# Reviewing a nanobody against an Omp19 domain protein

A methionine on a loop, flanked by a lysine and a glycine, is the landmark of this site. It belongs to the target, an alkaline proteinase inhibitor/outer membrane lipoprotein Omp19 domain-containing protein from Hyphomicrobiales.

Target sequence: MKTHLRLAGALIAAFAASPAFSAQEPFLPAEKAAAILADGAPWSALAPDGKALKVTLAKDGTGSIRGPMPFALSVSWTVKGDAMCISGKMGTHCLRFRPVPGGLQGWDGDKPDLKFSR

Starting nanobody: QWQLVESGGGLVQAGGSLRLSCTASGRLTDSTIIGWYRQTAGNEREWVAFILPRGATEYADSVKGRFTISRDNAKNTVYLQMNSLKPEDTAVYYCARYRRTTVFTPDLDYWGQGTPVTVSS

In silico complex, binder last:
Amino acid sequence: MKTHLRLAGALIAAFAASPAFSAQEPFLPAEKAAAILADGAPWSALAPDGKALKVTLAKDGTGSIRGPMPFALSVSWTVKGDAMCISGKMGTHCLRFRPVPGGLQGWDGDKPDLKFSR
Amino acid sequence: QWQLVESGGGLVQAGGSLRLSCTASGRLTDSTIIGWYRQTAGNEREWVAFILPRGATEYADSVKGRFTISRDNAKNTVYLQMNSLKPEDTAVYYCARYRRTTVFTPDLDYWGQGTPVTVSS
């Protein structure tokens, strides 16, 4: 008789969550992300589809976005819960941020969004 | 699958008015970004005006105060009312639609065939 030992106890649980290889910086508190981003100087921002923007946000909750539209967009921003929300004529976009080398990576829920860099 | 058809172009004297229409084959909604470019011979297309989500508008500096864009979603039509026309407004006018991929980085993905406008001095 062949003995087929079940490996059910050994094969799975040890590999389901190896936190070291999936680690990212935790999300910043939204106020901290806003203090970094809204310093009045322009940021380069890159969308997931490769489109580039210039984003300037001021401490007073105002801002401007250039590219890829043929006109500059005046925007406002605020902190709303754990997100920083940017609003204008194109709509409202709320992002949480993780630090990355050279800037901040924005997230729309579970999806990577604008990456800000200098 | 979207098609855009422009109409209303023609010859007009300086100081006159024209209204251009752009009829879409697909449904226009309040979230659709659609508007107008224009082109003169030998030059790149130049942006004129857009209607944006929730009815916001943007205009090129060269047409502000003279041109008005509007939308009638029931007729699937966008209008460009052009007043106080100048010879430099002479161009082929194209209707254009953006597809949204993100709030701030939409793609320009549909063009009409164009309607010529000539403004005589």

Numbering runs sequentially along each chain, without an antibody scheme. At the start, all three of the binder's CDR loops touched that methionine, target Met90. Every structure and binding outcome here was predicted by computer, and none was measured. A script made each variant from the running best, and only improvements were carried forward.

## Isoleucine 34 to methionine, arginine 100 to glutamine, aspartate 107 to threonine

Binder Ile34 had no steady target contact, and Arg100 grazed target Met90. Binder Asp107 formed a salt bridge with target Lys51 but lay near the negative target Asp49. Predicted binding improved, and this variant became the running best.

Thr107 hydrogen-bonded to target Lys51, contacts at the other two positions were unchanged, and binder Phe50 gained target Phe71. Relief of charge repulsion may have helped, though no replacement was tested alone.

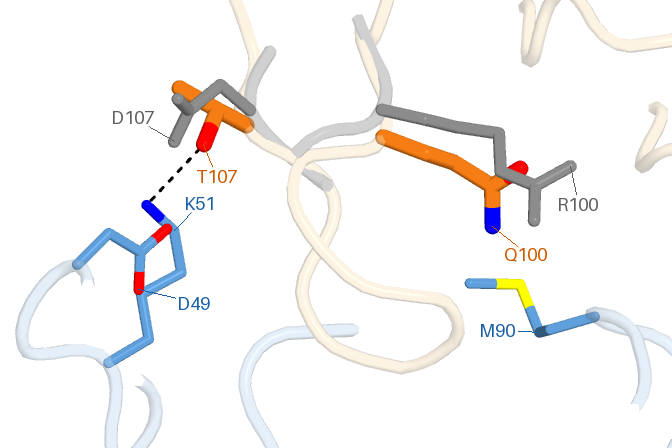
Aspartate 107 to threonine and arginine 100 to glutamine, with old side chains gray, new ones orange, and target Asp49, Lys51 and Met90 blue. Throughout, dashed lines are the polar contacts of just the one model drawn; only those that persist from model to model count as bonds in the text.

## Threonine 32 to aspartate

Binder Thr32, in CDR1, made no lasting contact with the target. The variant was a better predicted binder and was carried forward. Asp32 made none either, and binder Phe104 lost target Leu73, so the contacts did not explain the gain.

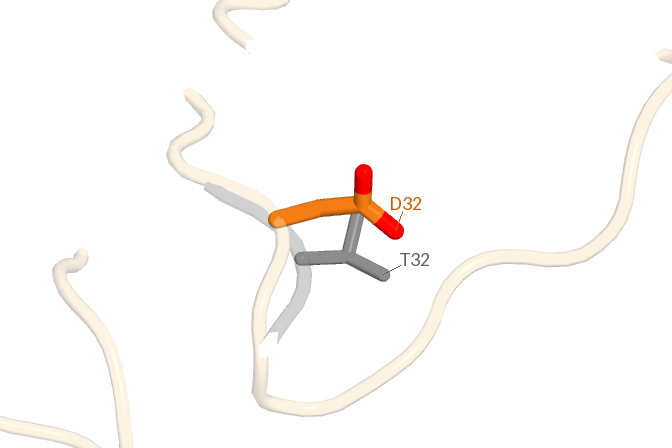
Threonine 32 to aspartate, with no target residue near enough to draw.

## Threonine 102 to glycine

In CDR3, binder Thr102 also lacked a steady partner. By the model, the variant was more likely to bind, and it became the running best. Gly102 added no contact, but glycine permits unusual backbone angles and may have eased the loop's turn.

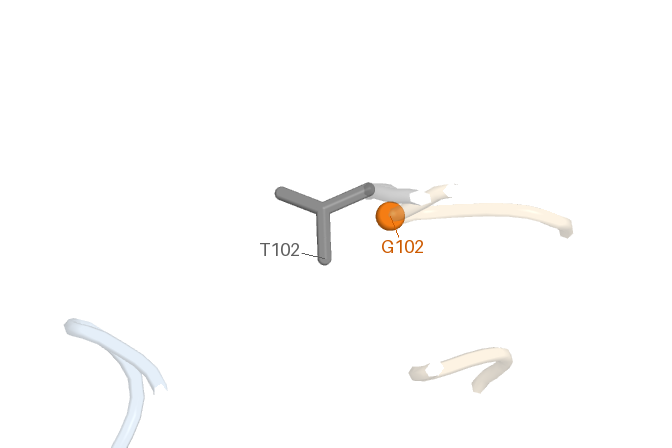
Threonine 102 to glycine, with no target residue within drawing range.

## Threonine 29 to serine, arginine 54 to glycine, alanine 56 to glycine

Of these binder residues, only Ala56 steadily touched the target, at Lys89. Predicted binding was weaker. That contact disappeared, and binder Phe104 left target Met90. The glycines may have loosened CDR2, although individual effects were not separated.

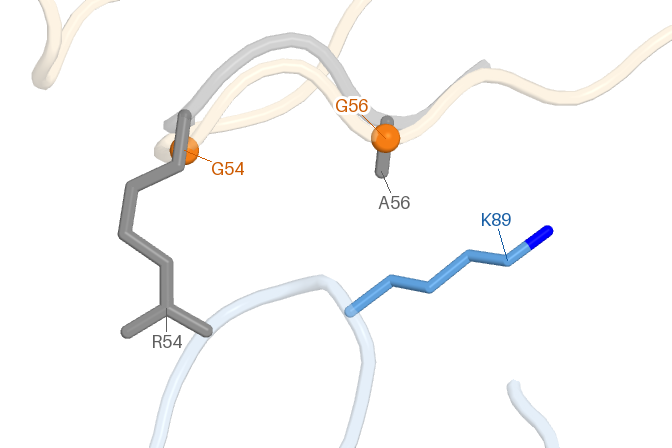
Alanine 56 to glycine and arginine 54 to glycine, with target Lys89.

## Proline 106 to tyrosine

Binder Pro106, in CDR3, rested against target Pro68, Met69 and Met90. The replacement reduced predicted binding.

Tyr106 kept those partners, but other contacts shifted. Among the changes, binder Thr101 gained a hydrogen bond to target Asp49, while binder Gln100 lost one it had by then formed with the backbone of target Met90. Proline's rigid ring may have helped position its neighbours.

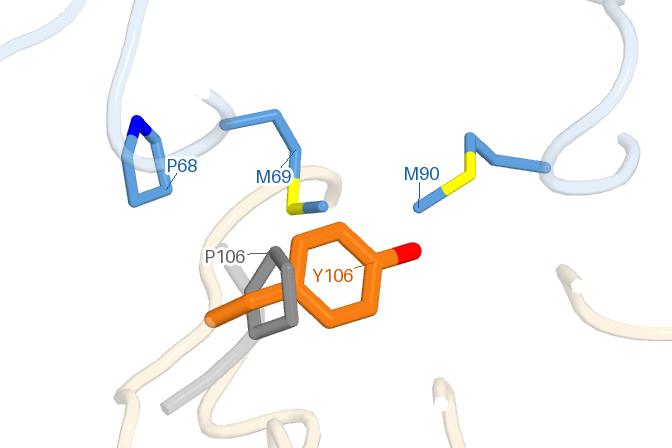
Proline 106 to tyrosine, with target Pro68, Met69 and Met90.

## Proline 53 to valine, alanine 56 to glutamate, proline 106 to tryptophan

In CDR2, Pro53 brushed target Lys89 and Met90, and Ala56 touched that lysine. Binder Pro106 met target Pro68, Met69 and Met90. This combination was expected to be a weaker binder.

Val53 contacted target Met90 and Glu56 kept target Lys89, but Trp106 lost target Pro68. Binder Gln100 again lost its hydrogen bond, suggesting a similar CDR3 disturbance, though any of the replacements could have contributed.

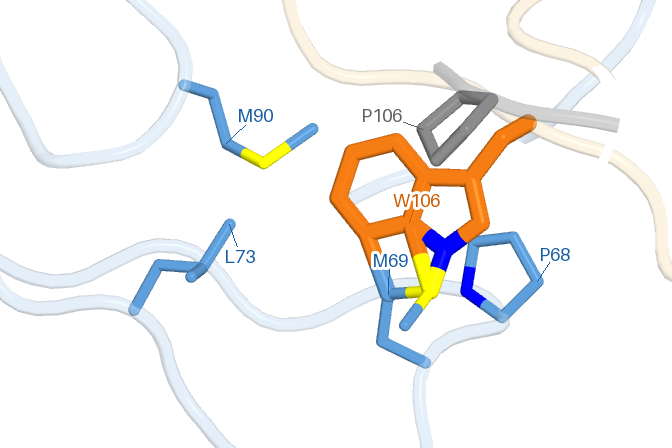
Proline 106 to tryptophan, with target Pro68, Met69, Leu73 and Met90.

## Valine 103 to threonine

Binder Val103, in CDR3, lay against target Gly91 and His93. Predicted binding was essentially unchanged, so valine stayed. The similarly shaped threonine kept both contacts and hydrogen-bonded to the histidine, while binder Pro106 lost target Pro68. The new bond may only have repaid the cost of taking a hydroxyl out of water.

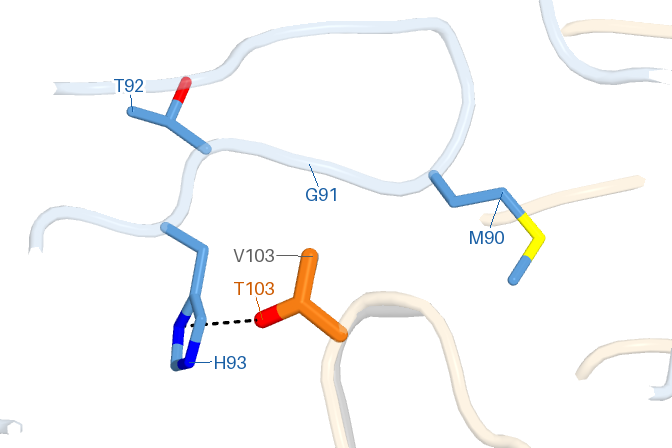
Valine 103 to threonine, with target Met90 through His93.

## Glutamate 58 to tryptophan, tyrosine 98 to isoleucine, threonine 105 to valine

Binder Glu58, in CDR2, touched target Phe71 and formed a salt bridge with target Lys89. In CDR3, Tyr98 met target Met69, and Thr105 met target Lys51 and Leu53. The variant was far less likely to bind, by the model. It could not be placed reliably on the target, so no new contacts could be read and no single replacement blamed.

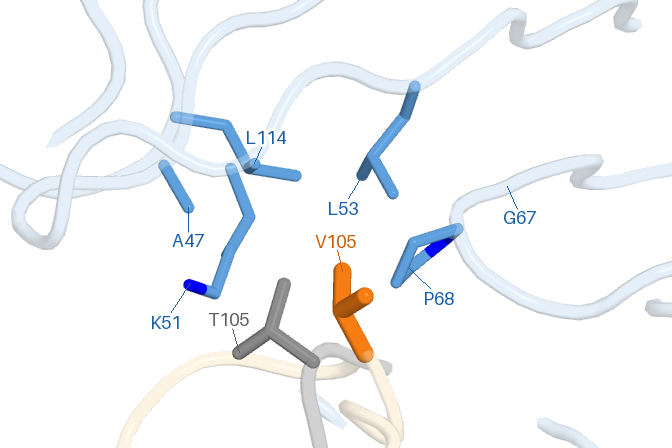
Threonine 105 to valine, with target residues including Lys51, Leu53 and Pro68.

## Glutamate 58 to glutamine

Binder Glu58, the partner of target Phe71 and Lys89, was next replaced alone. Predicted binding stayed about level, and glutamate was retained. Gln58 still touched the ring and hydrogen-bonded to the lysine, suggesting that a neutral polar group could stand in for the charge.

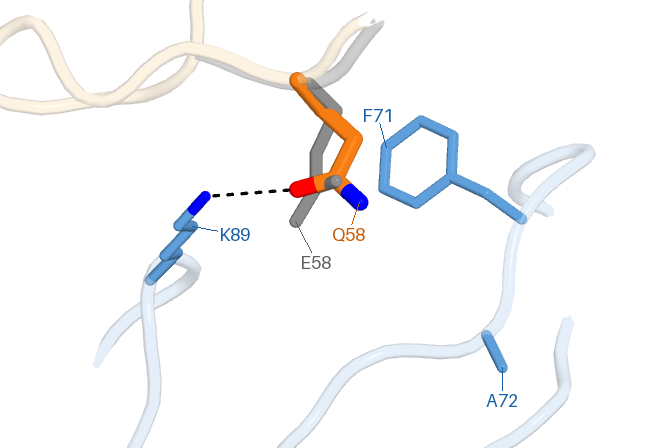
Glutamate 58 to glutamine, with target Phe71, Ala72 and Lys89.

## Proline 106 to leucine

Binder Pro106 sat among target Pro68, Met69 and Met90. Leucine gave a poorer predicted binder. It reached the same residues, but binder Leu52 and Phe104 lost target Met90, and binder Tyr98 lost target Met69. The branched side chain may have displaced its neighbours.

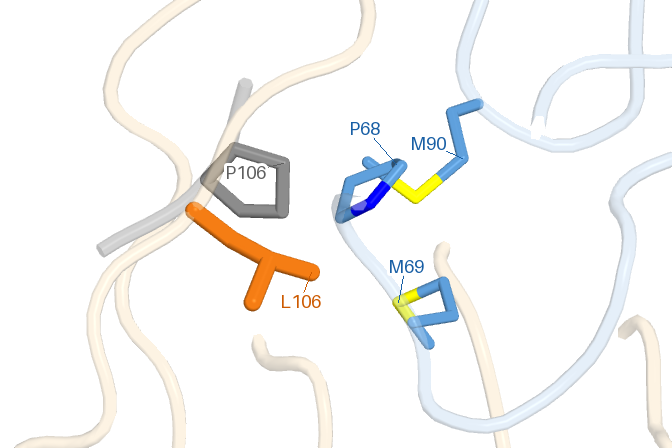
Proline 106 to leucine, with target Pro68, Met69 and Met90.

## Threonine 29 to serine, glutamine 100 to arginine, leucine 108 to proline

Binder Gln100 hydrogen-bonded to the backbone of target Met90, while binder Thr29 and Leu108 had no steady partners. Predicted binding was much weaker.

None of the new residues held a contact, and binder Thr57 lost its backbone hydrogen bond to target Lys89. Losing glutamine's bond or constraining CDR3 with proline could each have contributed.

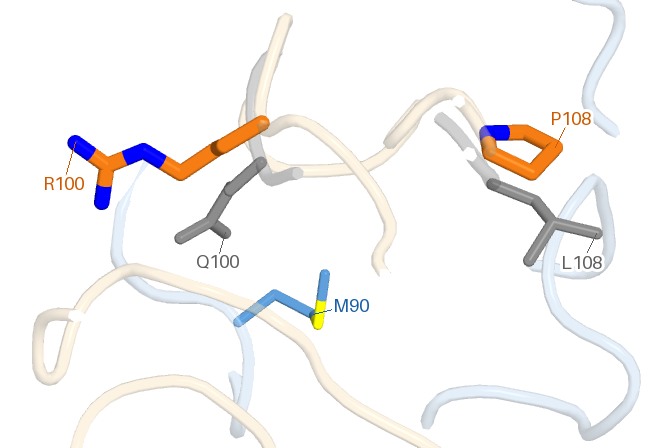
Glutamine 100 to arginine and leucine 108 to proline, with target Met90.

## Glutamine 100 to tryptophan

Here only binder Gln100, bonded to the backbone of target Met90, was changed. Predicted binding was sharply reduced. Trp100 lay against the methionine without that bond, and binder Leu52 and Phe104 lost their hold on it. A slim polar side chain probably suited this space better than a bulky ring.

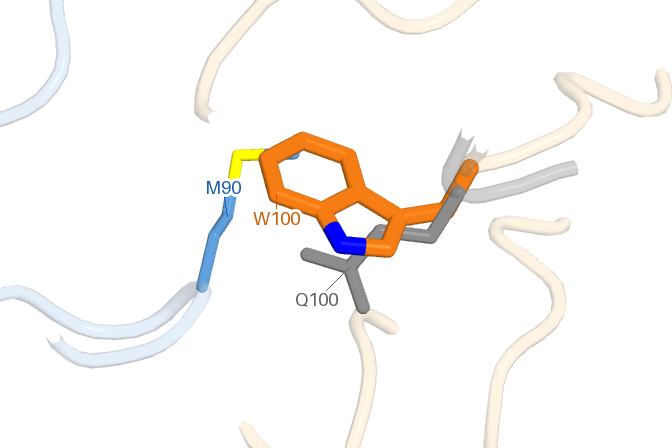
Glutamine 100 to tryptophan, with target Met90.

## Proline 53 to methionine, threonine 57 to glutamine, proline 106 to methionine

Binder Pro53 skimmed target Lys89 and Met90, Thr57 bonded through its backbone to that lysine, and Pro106 touched target Pro68, Met69 and Met90. Predicted binding was about the same, and the running best stood.

Met53 took up target Met90 as Met106 released it, and Gln57 kept the backbone bond. Binder Thr101 and Thr105 gained hydrogen bonds to target Asp49, perhaps offsetting lost packing around both target methionines.

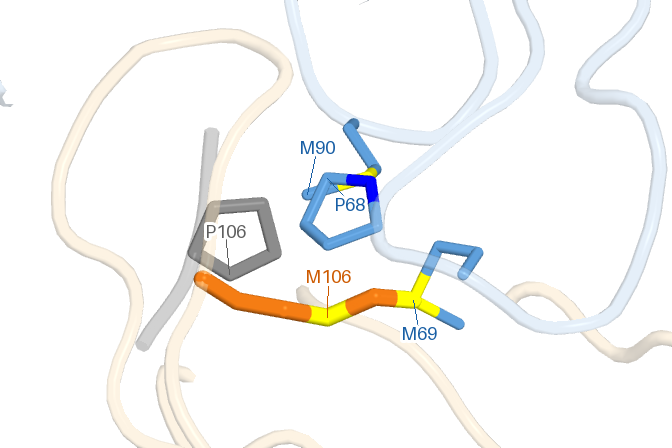
Proline 106 to methionine, with target Pro68, Met69 and Met90.

## Leucine 52 to proline

Binder Leu52, in CDR2, pressed against target Lys89 and Met90. The variant was expected to be a much weaker binder. Pro52 held neither, and binder Phe104 and Pro106 also lost the methionine. Proline's shorter reach and missing backbone NH may have disrupted both packing and loop shape.

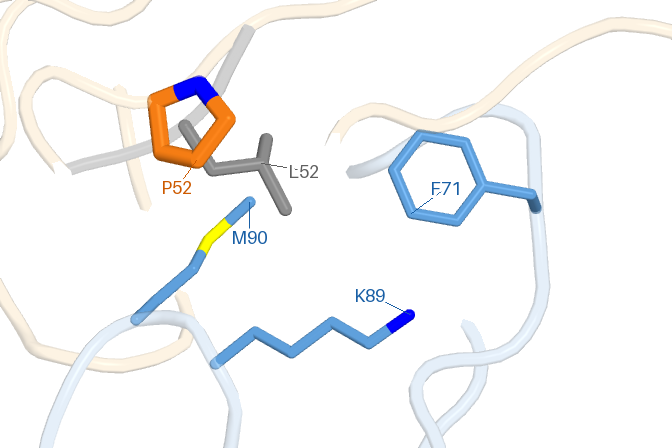
Leucine 52 to proline, with target Phe71, Lys89 and Met90.

## Isoleucine 33 to tyrosine

From CDR1, binder Ile33 touched target Met90. Tyrosine made a far poorer predicted binder. It kept that contact, while binder Phe104 lost target Val75. Crowding by the larger ring was plausible, but the contacts hardly explained so large a drop.

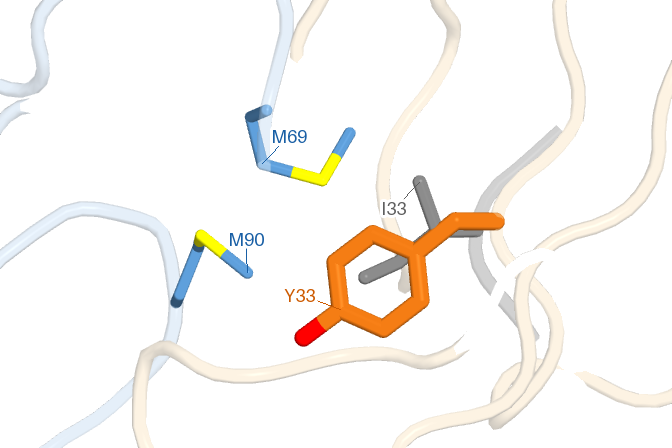
Isoleucine 33 to tyrosine, with target Met69 and Met90.

## Phenylalanine 50 to aspartate

Binder Phe50, in CDR2, covered target Met69, Pro70 and Phe71. The replacement greatly reduced predicted binding. Asp50 reached only target Phe71, and binder Ile33 and Phe104 lost target Met90. A short, charged group was probably ill suited to this hydrophobic patch.

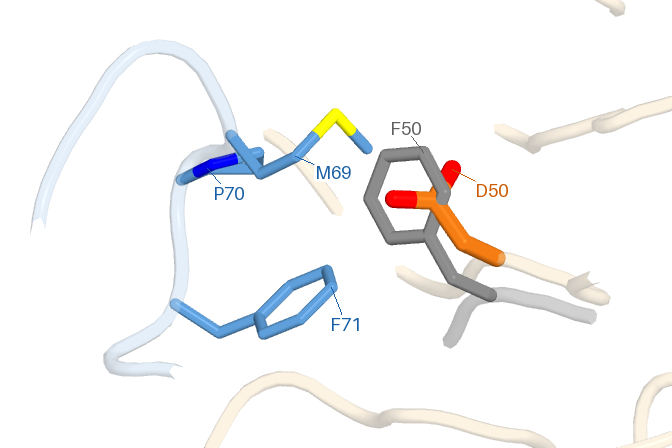
Phenylalanine 50 to aspartate, with target Met69, Pro70 and Phe71.

## Phenylalanine 50 to leucine, leucine 52 to tyrosine, valine 103 to lysine

Binder Phe50 spanned target Met69 through Phe71, Leu52 met target Lys89 and Met90, and Val103 met target Gly91 and His93. By the model, this variant was less likely to bind.

Leu50 lost target Pro70, Tyr52 kept its partners, and Lys103 traded target Gly91 for a salt bridge with target Asp108. Binder Ile33 and Phe104 left target Met90, so lost packing may have outweighed the new charge pair.

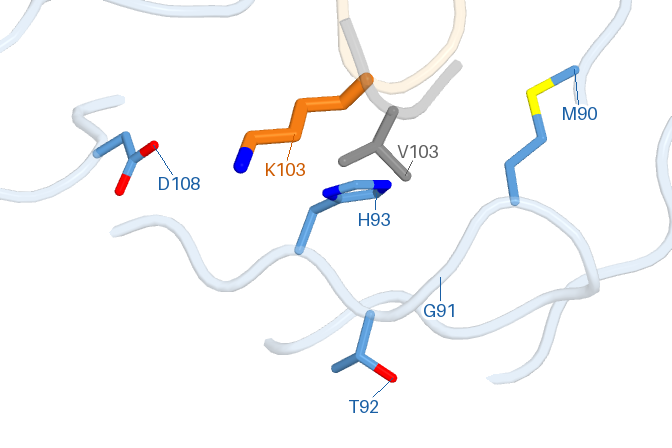
Valine 103 to lysine, with target Met90 through His93 and Asp108.

## Tyrosine 98 to asparagine

Binder Tyr98 leaned on target Met69. With asparagine, predicted binding was far weaker. Asn98 made no steady contact, binder Thr57 lost its bond to target Lys89, and binder Phe104 exchanged target Val75 and Met90 for Leu73. The aromatic ring may have braced the wider interface.

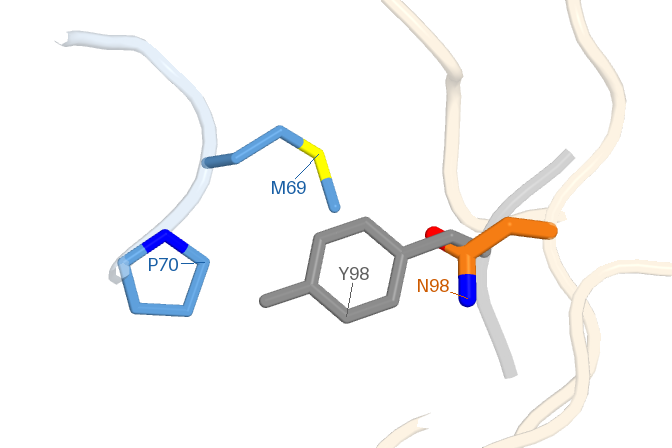
Tyrosine 98 to asparagine, with target Met69 and Pro70.

## The final design and the target's preferences

The overall best was the third variant, a far better predicted binder than the start, with a confidently modelled interface. It carried the new residues Asp32, Met34, Gln100, Gly102 and Thr107.

Final sequence: QWQLVESGGGLVQAGGSLRLSCTASGRLTDSDIMGWYRQTAGNEREWVAFILPRGATEYADSVKGRFTISRDNAKNTVYLQMNSLKPEDTAVYYCARYRQTGVFTPTLDYWGQGTPVTVSS

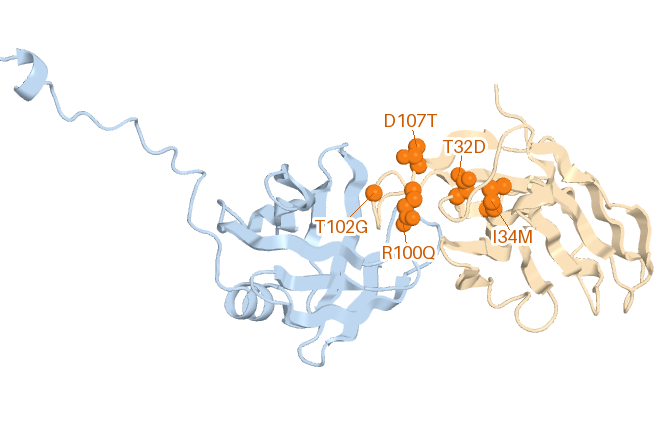
The final complex, with the target pale blue, the binder pale orange and side chains that differ from the start as orange spheres.

The predictions favored close hydrophobic packing around target Met90, supplied by binder Ile33, Leu52, Phe104 and Pro106, with Gln100 bonding to its backbone. Over target Met69 through Phe71, they favored aromatic rings at binder positions 50 and 98, alongside framework Trp47. Binder Trp47 and Phe104 were never varied, so their roles rested on contacts alone.

Neutral Thr107 appeared to suit target Asp49 and Lys51, though it was never isolated, and binder Asp32 and Gly102 helped without steady contacts. Binder position 58 accepted glutamate or glutamine, and 103 valine or threonine. The predictions argued against large rings at binder positions 33, 100 and 106, leucine at 106, proline at 52, and small polar or charged side chains at 50 and 98.